Engineer: The target is a virulence protein from Bacteroidota: MMNRGCIKIKENSKNRMTVEVKLVNCTLWVTKYEMADLFNVFVSTIDRNLRAIFGSGLIHQEKVTRTCKYENNGHQCEVTLYNLEVLIFMSYRIASYEAQAFRKWITKALIEYTRSKTEKDKDILVIYKLSQKHPAITFN

The starting nanobody, numbered sequentially along its chain, is: QLQLVESGGGLVQAGGSLRLSCTASGRASRMGWFRQGPGKEREFVAVIGRYFGFTYYVDSVKGRFTISRDNAKNTLYLQMNSLKSEDTAVYYCAARTLYNMTFAYWGKGTRVTVSS

Structure prediction before any mutation:
Amino acid sequence: MMNRGCIKIKENSKNRMTVEVKLVNCTLWVTKYEMADLFNVFVSTIDRNLRAIFGSGLIHQEKVTRTCKYENNGHQCEVTLYNLEVLIFMSYRIASYEAQAFRKWITKALIEYTRSKTEKDKDILVIYKLSQKHPAITFN
Amino acid sequence: QLQLVESGGGLVQAGGSLRLSCTASGRASRMGWFRQGPGKEREFVAVIGRYFGFTYYVDSVKGRFTISRDNAKNTLYLQMNSLKSEDTAVYYCAARTLYNMTFAYWGKGTRVTVSS
């Protein structure tokens, strides 16, 4: 069985949502049914938005999908897995509270990455002395 | 309006098992279990999605309780194993639809008492 990573959007008793994500090889893999439960929408809503996402030309479907084979009652079956990139695109197309929580998690993750990279890439600034007046605090 | 009716509560010895059921009058998106012990605030126990894409448990019951549902019967289950005295509480079934931001529908509860 493929290790797919994990994502959970939890609701506590105070209607606060938190997002927990565990990545494997810098991504995760989910079915459309898992997306529907994650974002609290019908699977038909996921289907329509998948068609829109892949029809946009913004991402290449073969790069972001995989086929997972499994046995059900003696029969070989297949299910499509979608990676983290698809999940991110989907979250911006879904209006649920869970999708909103996931978008906030994306924002925080990006900010943390940006802060870490900025600290590693600090430059020594050569500062020309300009006027020492502080013009932004003169209004009334 | 969604109606929820719990059953399966009772008296059980520590280390024992019980299975709670909750029948809903219609379709729900997420369903879950909450509990309220004597003199305590109601606390979250477990939740399950419509397509079973995720489950989530409070840490104190992980590995001992299993949430499940049968969508054809509009029925939610909680299998409780290795019960402890701390699990003594009134257990409430809760549900939300796609039009609810929070759990909006609640059962009247079923009492579980764990004796030593």
């Amino acid at each position: 069985m493929m290790n797919r990573g994990c994502i959970k959007i939890k609701e506590n008793s105070k209607n606060r949502m938190t997002v927990e994500v565990k990545l494997v090889n810098c991504t995760l893999w989910v079915t459309k049914y898992e997306m529907a439960d994650l974002f609290n929408v019908f699977v038909s809503t996921i289907d329509r938005n998948l068609r829109a996402i892949f029809g946009s030309g913004l991402i290449h479907q073969e790069k972001v999908t995989r086929t997972c084979k499994y046995e059900n009652n003696g029969h070989q079956c297949e299910v499509t897995l979608y990676n983290l990139e698809v999940l991110i695109f989907m979250s911006y197309r879904i209006a649920s509270y869970e999708a909103q929580a996931f978008r906030k998690w994306i924002t925080k993750a990006l900010i943390e990455y940006t802060r870490s990279k900025t600290e590693k890439d600090k430059d020594i600034l050569v500062i020309y002395k300009l006027s020492q007046k502080h013009p932004a605090i003169t209004f009334n | 309006q969604l109606q929820l009716v719990e059953s399966g509560g009772g008296l059980v010895q520590a280390g024992g098992s019980l299975r709670l059921s909750c029948t809903a009058s219609g379709r729900a998106s997420r369903m879950g279990w909450f509990r309220q012990g004597p003199g305590k605030e109601r606390e979250f126990v477990a939740v399950i999605g419509r397509y079973f894409g995720f489950t989530y448990y409070v840490d104190s019951v992980k590995g001992r309780f299993t949430i499940s549902r049968d969508n054809a019967k509009n029925t939610l289950y909680l299998q409780m194993n290795s019960l402890k005295s701390e699990d003594t509480a009134v257990y409430y079934c809760a549900a939300r639809t796609l039009y609810n931001m929070t759990f909006a529908y609640w059962g009247k509860g079923t009492r579980v008492t764990v004796s030593s």

Analyst: All structures here are computed models of target and binder, and all outcomes are predictions rather than measurements.

Engineer: What does G49N do, in the binder's CDR2?

Analyst: It ranks far lower than the start. Gly49 only grazes the target's Asp37, and with asparagine there the models give no reliable complex. The loop may need glycine's small size or backbone freedom, though that is an inference. The start remains the incumbent.

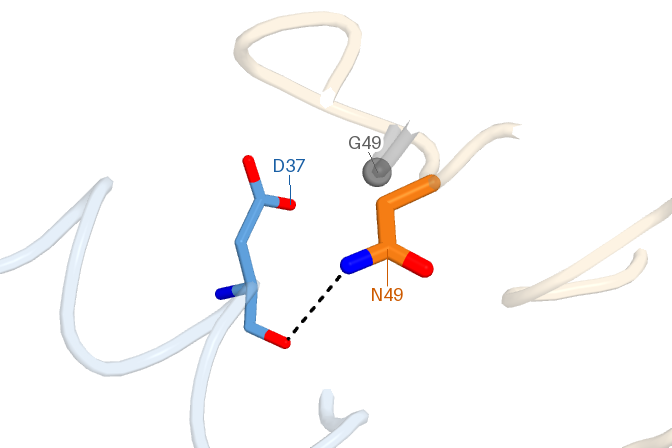
G49N beside target Asp37, with the old side chain gray, the new one orange and target residues blue. These views use one predicted model apiece and draw its polar contacts as dashes; a bond that most other predictions lack is treated as absent in the text.

Engineer: And L98T, in CDR3?

Analyst: That ranks far higher and becomes the incumbent. Leu98 lies against target Asn40 and Phe42, whereas Thr98 meets Val41 and Phe42. Nearby, the binder's Thr97 gains a backbone hydrogen bond to target Asn40, and its Thr102 reaches target Glu11, although its Arg96 loses a salt bridge to that glutamate. A smaller, polar side chain may let the loop settle closer to Asn40.

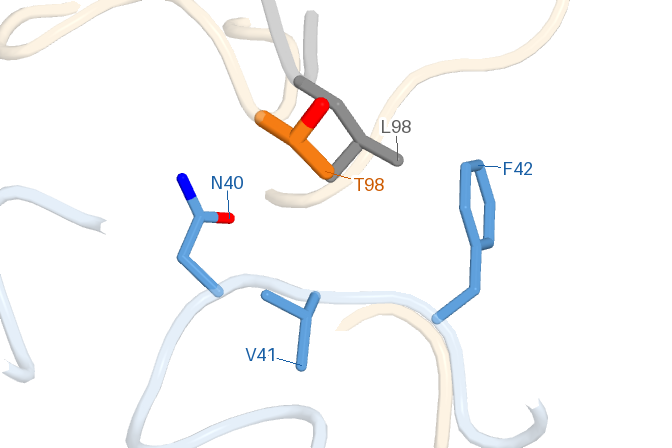
L98T with target Asn40, Val41 and Phe42.

Engineer: With Thr98 carried forward, how does R27E/F54K/M101T fare?

Analyst: It ranks much lower, with no dependable pose. In the incumbent, Arg27 in CDR1 rests on target Phe42, Phe54 on target Asp37, and Met101 on target Asn15, Met17 and Tyr97. The swaps reverse a charge, remove a ring and shorten a hydrophobic side chain, and their effects cannot be separated.

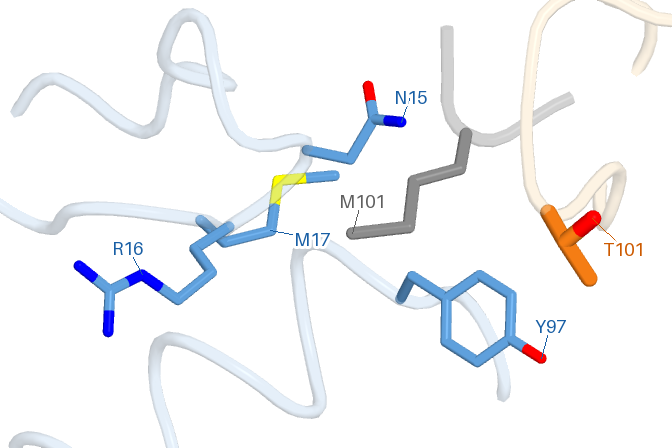
M101T with target Asn15, Arg16, Met17 and Tyr97.

Engineer: What about R27G/Y51L/G53R?

Analyst: This variant ranks far lower and cannot be placed with confidence. The binder's Tyr51 normally nestles among target Tyr33, Ala36, Asp37, Phe42 and Val43, hydrogen bonding to the Val43 backbone, which a leucine side chain cannot do. Removing Arg27's side chain or enlarging Gly53, whose backbone bonds to target Asp37, could also contribute.

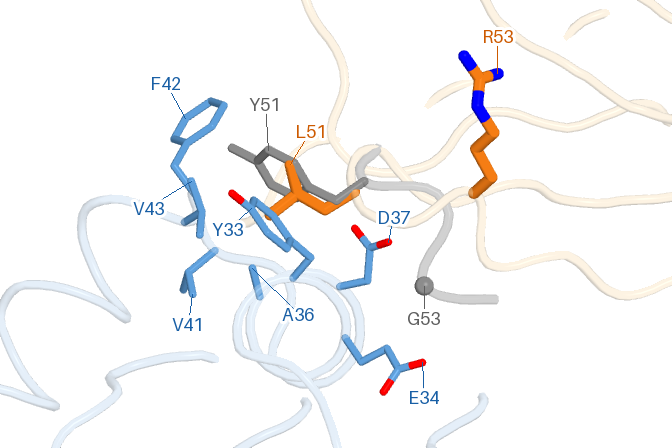
Y51L/G53R laid onto the incumbent's pose, near target Tyr33, Asp37 and Val43.

Engineer: Where does G53E/F54N/T102R land?

Analyst: About level with the incumbent, which stays. Glu53 keeps the backbone bond to target Asp37 and adds packing, but sits near the like-charged target Glu34. Asn54 bonds to the target's Ile9 backbone, while Arg102 touches target Asn15 and no longer Glu11. Elsewhere, the binder gains polar contacts with target Lys8 and Glu11 but loses a bond to Leu38. The gains and costs plausibly cancel.

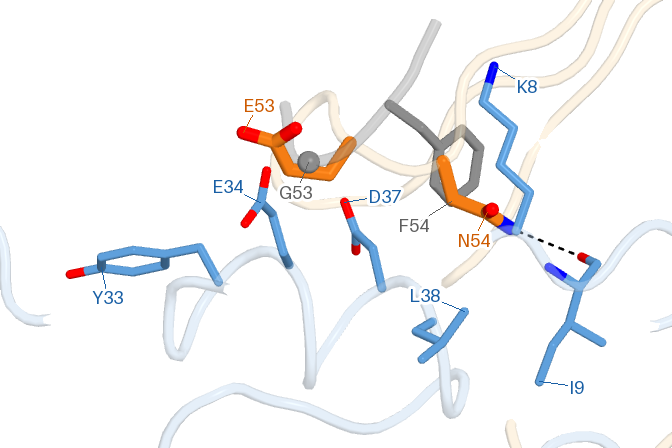
G53E/F54N with target Ile9, Glu34 and Asp37.

Engineer: How about R30G/Y51F/F54Y?

Analyst: It ranks far lower, and no trustworthy complex emerges. The binder's Arg30 hydrogen bonds to the target backbone at Asp37 and Leu38 and forms a salt bridge with Glu98. Glycine removes that side chain, while Phe51 lacks the hydroxyl for bonding to target Val43. Either loss could matter, and Tyr54 is not assessed separately.

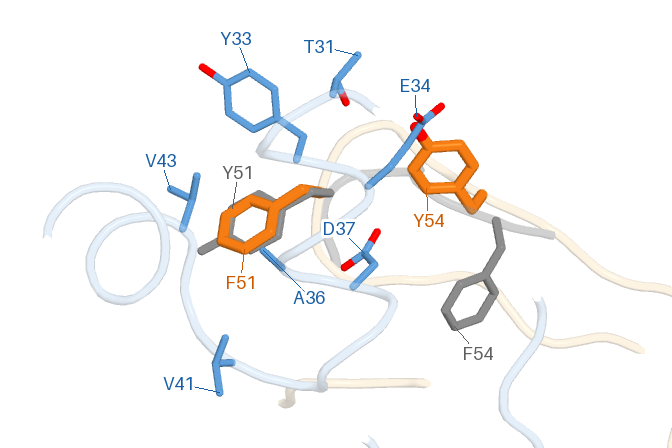
Y51F/F54Y laid onto the incumbent's pose, near target Tyr33, Asp37 and Val43.

Engineer: What comes of G49L/Y51H/T97V?

Analyst: A much lower rank, without a credible pose. Leucine adds bulk at binder position 49, where asparagine alone is already costly, and histidine has less reach than Tyr51. Thr97 bonds to target Asn40 through its backbone, which valine could in principle preserve, so the CDR2 swaps seem the likelier causes.

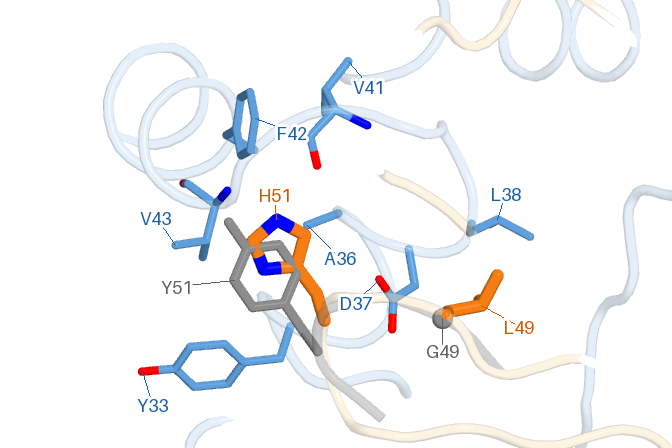
G49L/Y51H laid onto the incumbent's pose, near target Asp37, Leu38 and Val43.

Engineer: And R30H/Y51H/T98F?

Analyst: That also ranks far lower, and its placement is uncertain. Histidine is shorter than Arg30 and mostly neutral, making it a poor substitute opposite target Glu98. The variant also replaces Tyr51 and puts a large ring where Thr98 meets target Val41 and Phe42, so no single swap takes the blame.

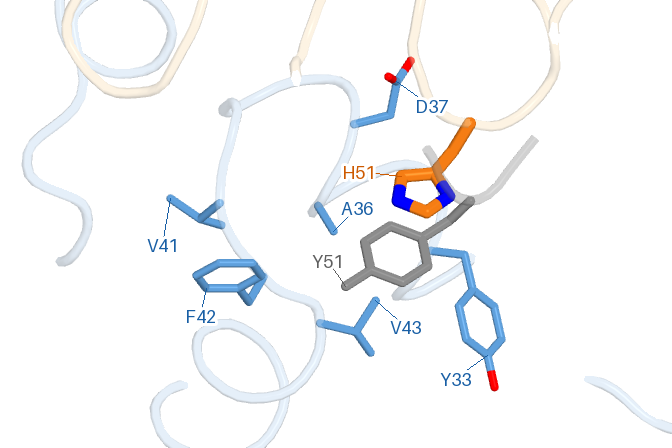
Y51H with target Tyr33, Ala36, Asp37 and Val43.

Engineer: What does F52V do by itself?

Analyst: It ranks far below the incumbent. Val52 keeps the backbone bond to target Asp37 and even adds packing against Tyr33, Glu34 and Asp37, while binder Thr102 loses touch with target Glu11. These contacts don't explain so large a drop. Perhaps the phenylalanine ring supports the loop's own shape.

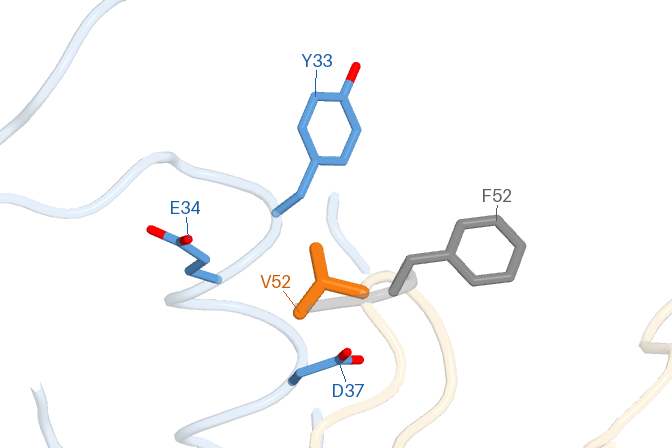
F52V with target Tyr33, Glu34 and Asp37.

Engineer: How does S29T/T97N/T102H compare?

Analyst: It ranks higher and is the new incumbent. Thr29 keeps serine's hydrogen bond to target Asn40 and, with its extra methyl group, packs against Asn40, Val41 and Phe42. Asn97 retains the backbone bond to Asn40. His102 hydrogen bonds to target Glu11, which threonine only touches. The binder's Arg30 now also leans on Asn40, and its Thr98 bonds to that residue's backbone. A closer fit there may help, but the credit belongs to the swaps as a group.

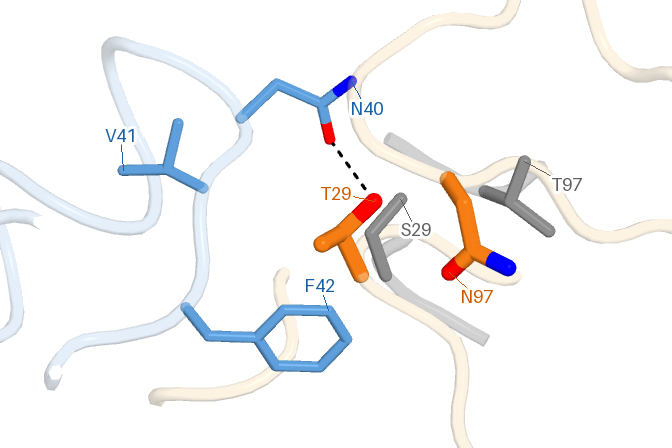
S29T/T97N with target Asn40, Val41 and Phe42.

Engineer: On that background, what happens with T98L?

Analyst: Restoring leucine ranks far lower. Leu98 touches target Val41 and Ser96 but has no hydroxyl to keep Thr98's bond to the target's Asn40 backbone. Threonine thus beats leucine as a lone swap in both backgrounds, suggesting that compact size and polarity count for more here than hydrophobic bulk.

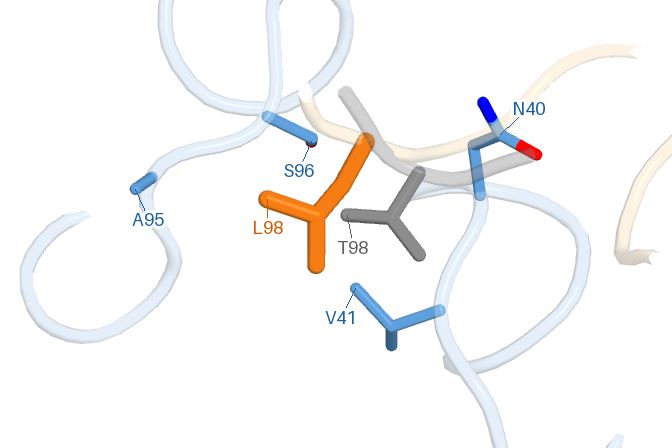
T98L with target Asn40, Val41, Ala95 and Ser96.

Engineer: What about T29Y/F54H/T98S?

Analyst: The variant ranks much lower. Tyr29 still lies along target Asn40, Val41 and Phe42 but gives up the hydrogen bond to Asn40. His54 contacts target Ile9 instead of Asp37. Ser98 keeps its bond to the Asn40 backbone yet loses the packing on target Ser96. Several modest losses may be adding up.

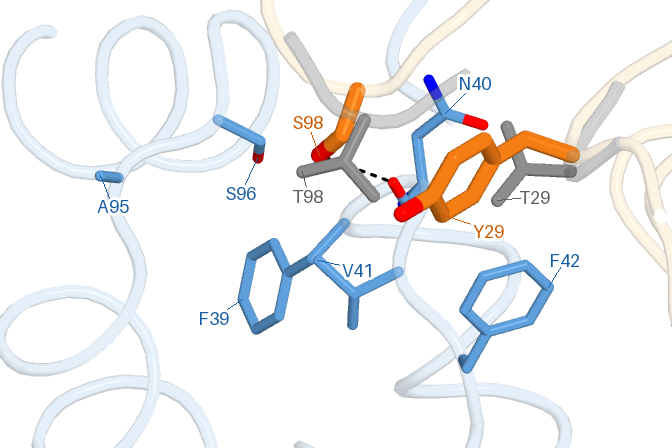
T29Y/T98S with target Asn40, Val41, Phe42 and Ser96.

Engineer: And R27Y/R30Y/M101R?

Analyst: Far lower in rank, with no convincing docked arrangement. Tyr30 cannot reproduce arginine's salt bridge to target Glu98. The other swaps alter the residues resting on target Phe42 and Tyr97, so the lost charge pair is only one candidate explanation.

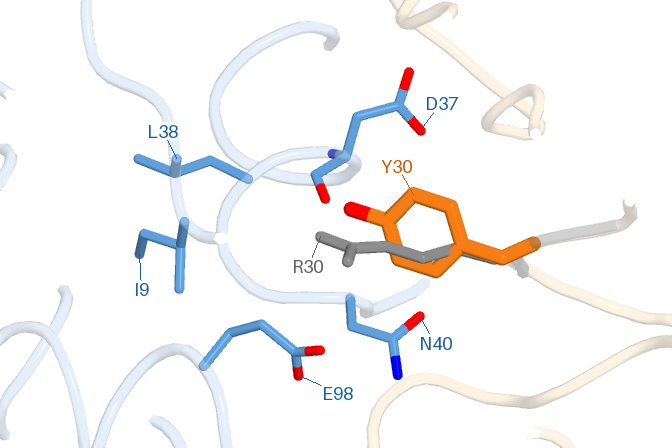
R30Y laid onto the incumbent's pose, near target Asp37, Leu38, Asn40 and Glu98.

Engineer: How does R27F fare alone?

Analyst: It ranks far lower. Arg27 lies against target Phe42, whereas Phe27 finds no lasting contact with the target. Arginine's long, flexible chain and flat cationic tip can suit an aromatic face, which may be why another ring is no substitute. That also fits the combined variants carrying glutamate, glycine or tyrosine here.

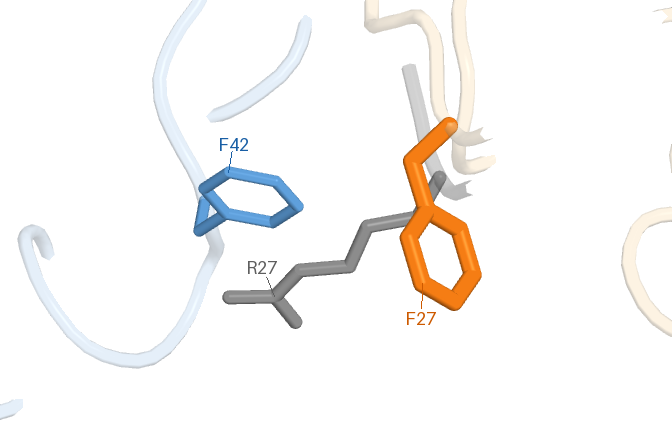
R27F with target Phe42.

Engineer: Where does Y51W/G53Y/T98K come out?

Analyst: Far below the incumbent. Trp51 holds on to target Tyr33 and Asp37 but loses Ala36, Phe42 and Val43, including the bond to the Val43 backbone. Lys98 forfeits the bond to target Asn40, and binder Phe54 shifts from target Asp37 to Lys10. Tyr53 adds packing and a bond to the target's Ile7 backbone, apparently without compensating.

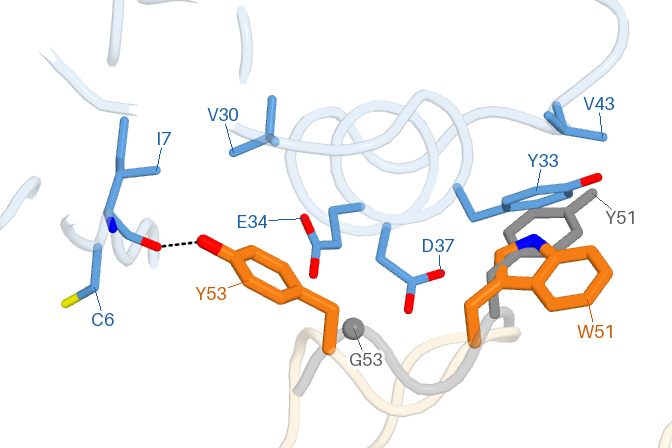
Y51W/G53Y with target Ile7, Tyr33, Glu34, Asp37 and Val43.

Engineer: What does R96Y do, near the base of CDR3?

Analyst: That swap ranks much lower. Arg96's salt bridge with target Glu98 disappears, and Tyr96 hydrogen bonds to target Gln61 instead. The binder's Arg30 also loses contacts with target Asp37 and Asn40, and its Tyr56 leaves target Lys10. The charge pair probably helps hold the whole binder in position.

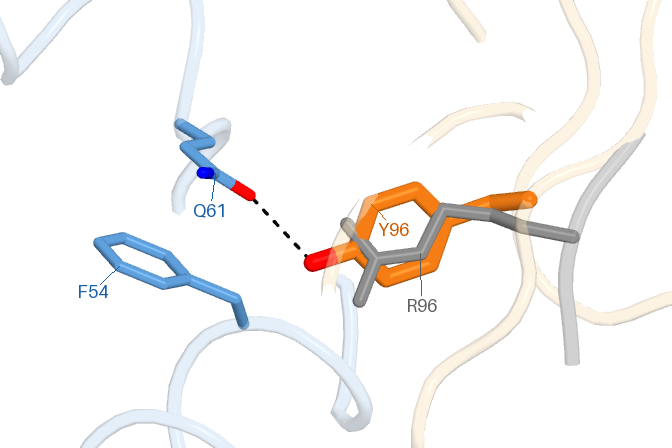
R96Y with the old binder laid onto the new pose, near the target's Phe54 and Gln61.

Engineer: How about R30Q/Y51K/N100W?

Analyst: It ranks far lower, and the models leave its pose unresolved. Gln30 can hydrogen bond but has no charge for target Glu98, and Lys51 lacks tyrosine's ring. Trp100 adds considerable bulk where asparagine only brushes target Asn40 and Tyr97. Any of these could contribute.

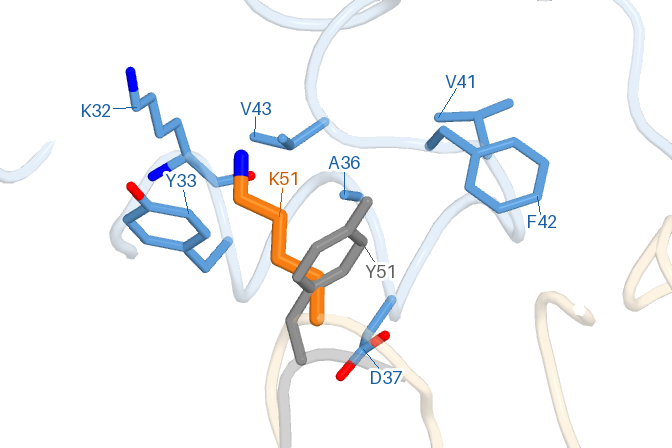
Y51K laid onto the incumbent's pose, near target Tyr33, Asp37 and Val43.

Engineer: And R27Y/Y51R/H102N?

Analyst: This one ranks far lower too, with no reliable complex. It replaces Arg27 against target Phe42, Tyr51 against the helix bearing target Asp37, and His102 opposite target Glu11. Arg51 might look like a partner for Asp37, but that charge match does not rescue this combination.

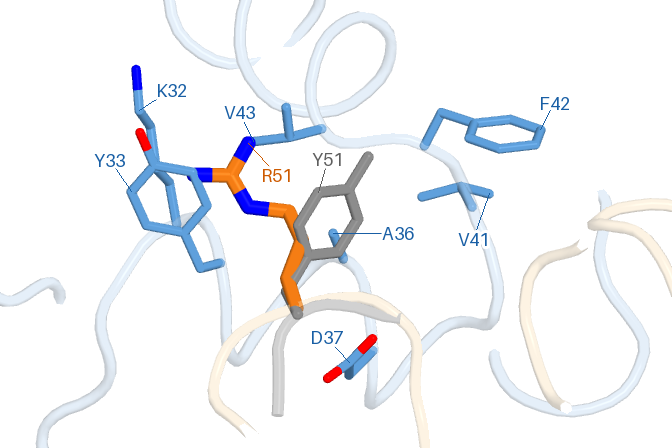
Y51R laid onto the incumbent's pose, near target Tyr33, Asp37, Phe42 and Val43.

Engineer: Which design is best overall?

Analyst: The one carrying S29T/T97N/L98T/T102H, which ranks far higher than the start and has a confidently predicted interface. Its sequence is: QLQLVESGGGLVQAGGSLRLSCTASGRATRMGWFRQGPGKEREFVAVIGRYFGFTYYVDSVKGRFTISRDNAKNTLYLQMNSLKSEDTAVYYCAARNTYNMHFAYWGKGTRVTVSS

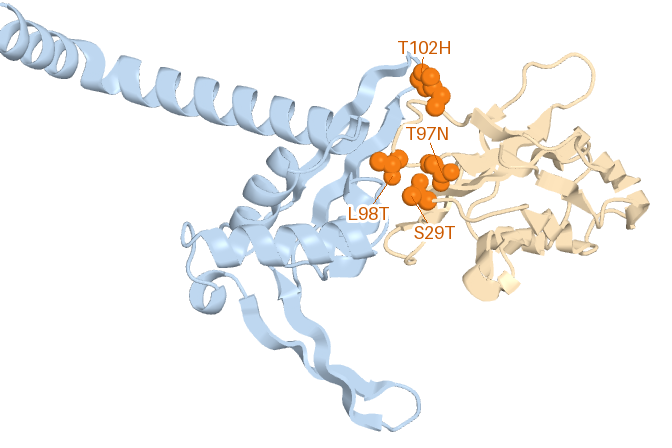
The whole final complex, with the target pale blue, the binder pale orange and side chains that differ from the start as orange spheres.

Engineer: What does this target want from a binder?

Analyst: The predictions favor a CDR2 whose backbone, from Arg50 through Gly53, hydrogen bonds to target Asp37. Gly49 and Phe52 appear to support that loop, since a lone swap at either is costly. Tyr51 supplies a ring for packing and a hydroxyl for the target's Val43 backbone. Every variant replacing it ranks far lower, though always with other swaps present. Binder positions 53 and 54 tolerate polar residues in one combination.

They also favor arginines at binder positions 27, 30 and 96, the first against target Phe42 and the others paired with target Glu98. Single swaps support Arg27 and Arg96, while the case for Arg30 rests on combinations. Around target Asn40, small hydrogen-bonding side chains are preferred, most clearly Thr98, with Thr29 and Asn97 favored as a group alongside His102, which bonds to target Glu11.

The predictions argue against enlarging Gly49, putting bulky residues at binder position 98, removing those arginines, or trading the hydrogen bonds at target Asn40 and Val43 for larger side chains.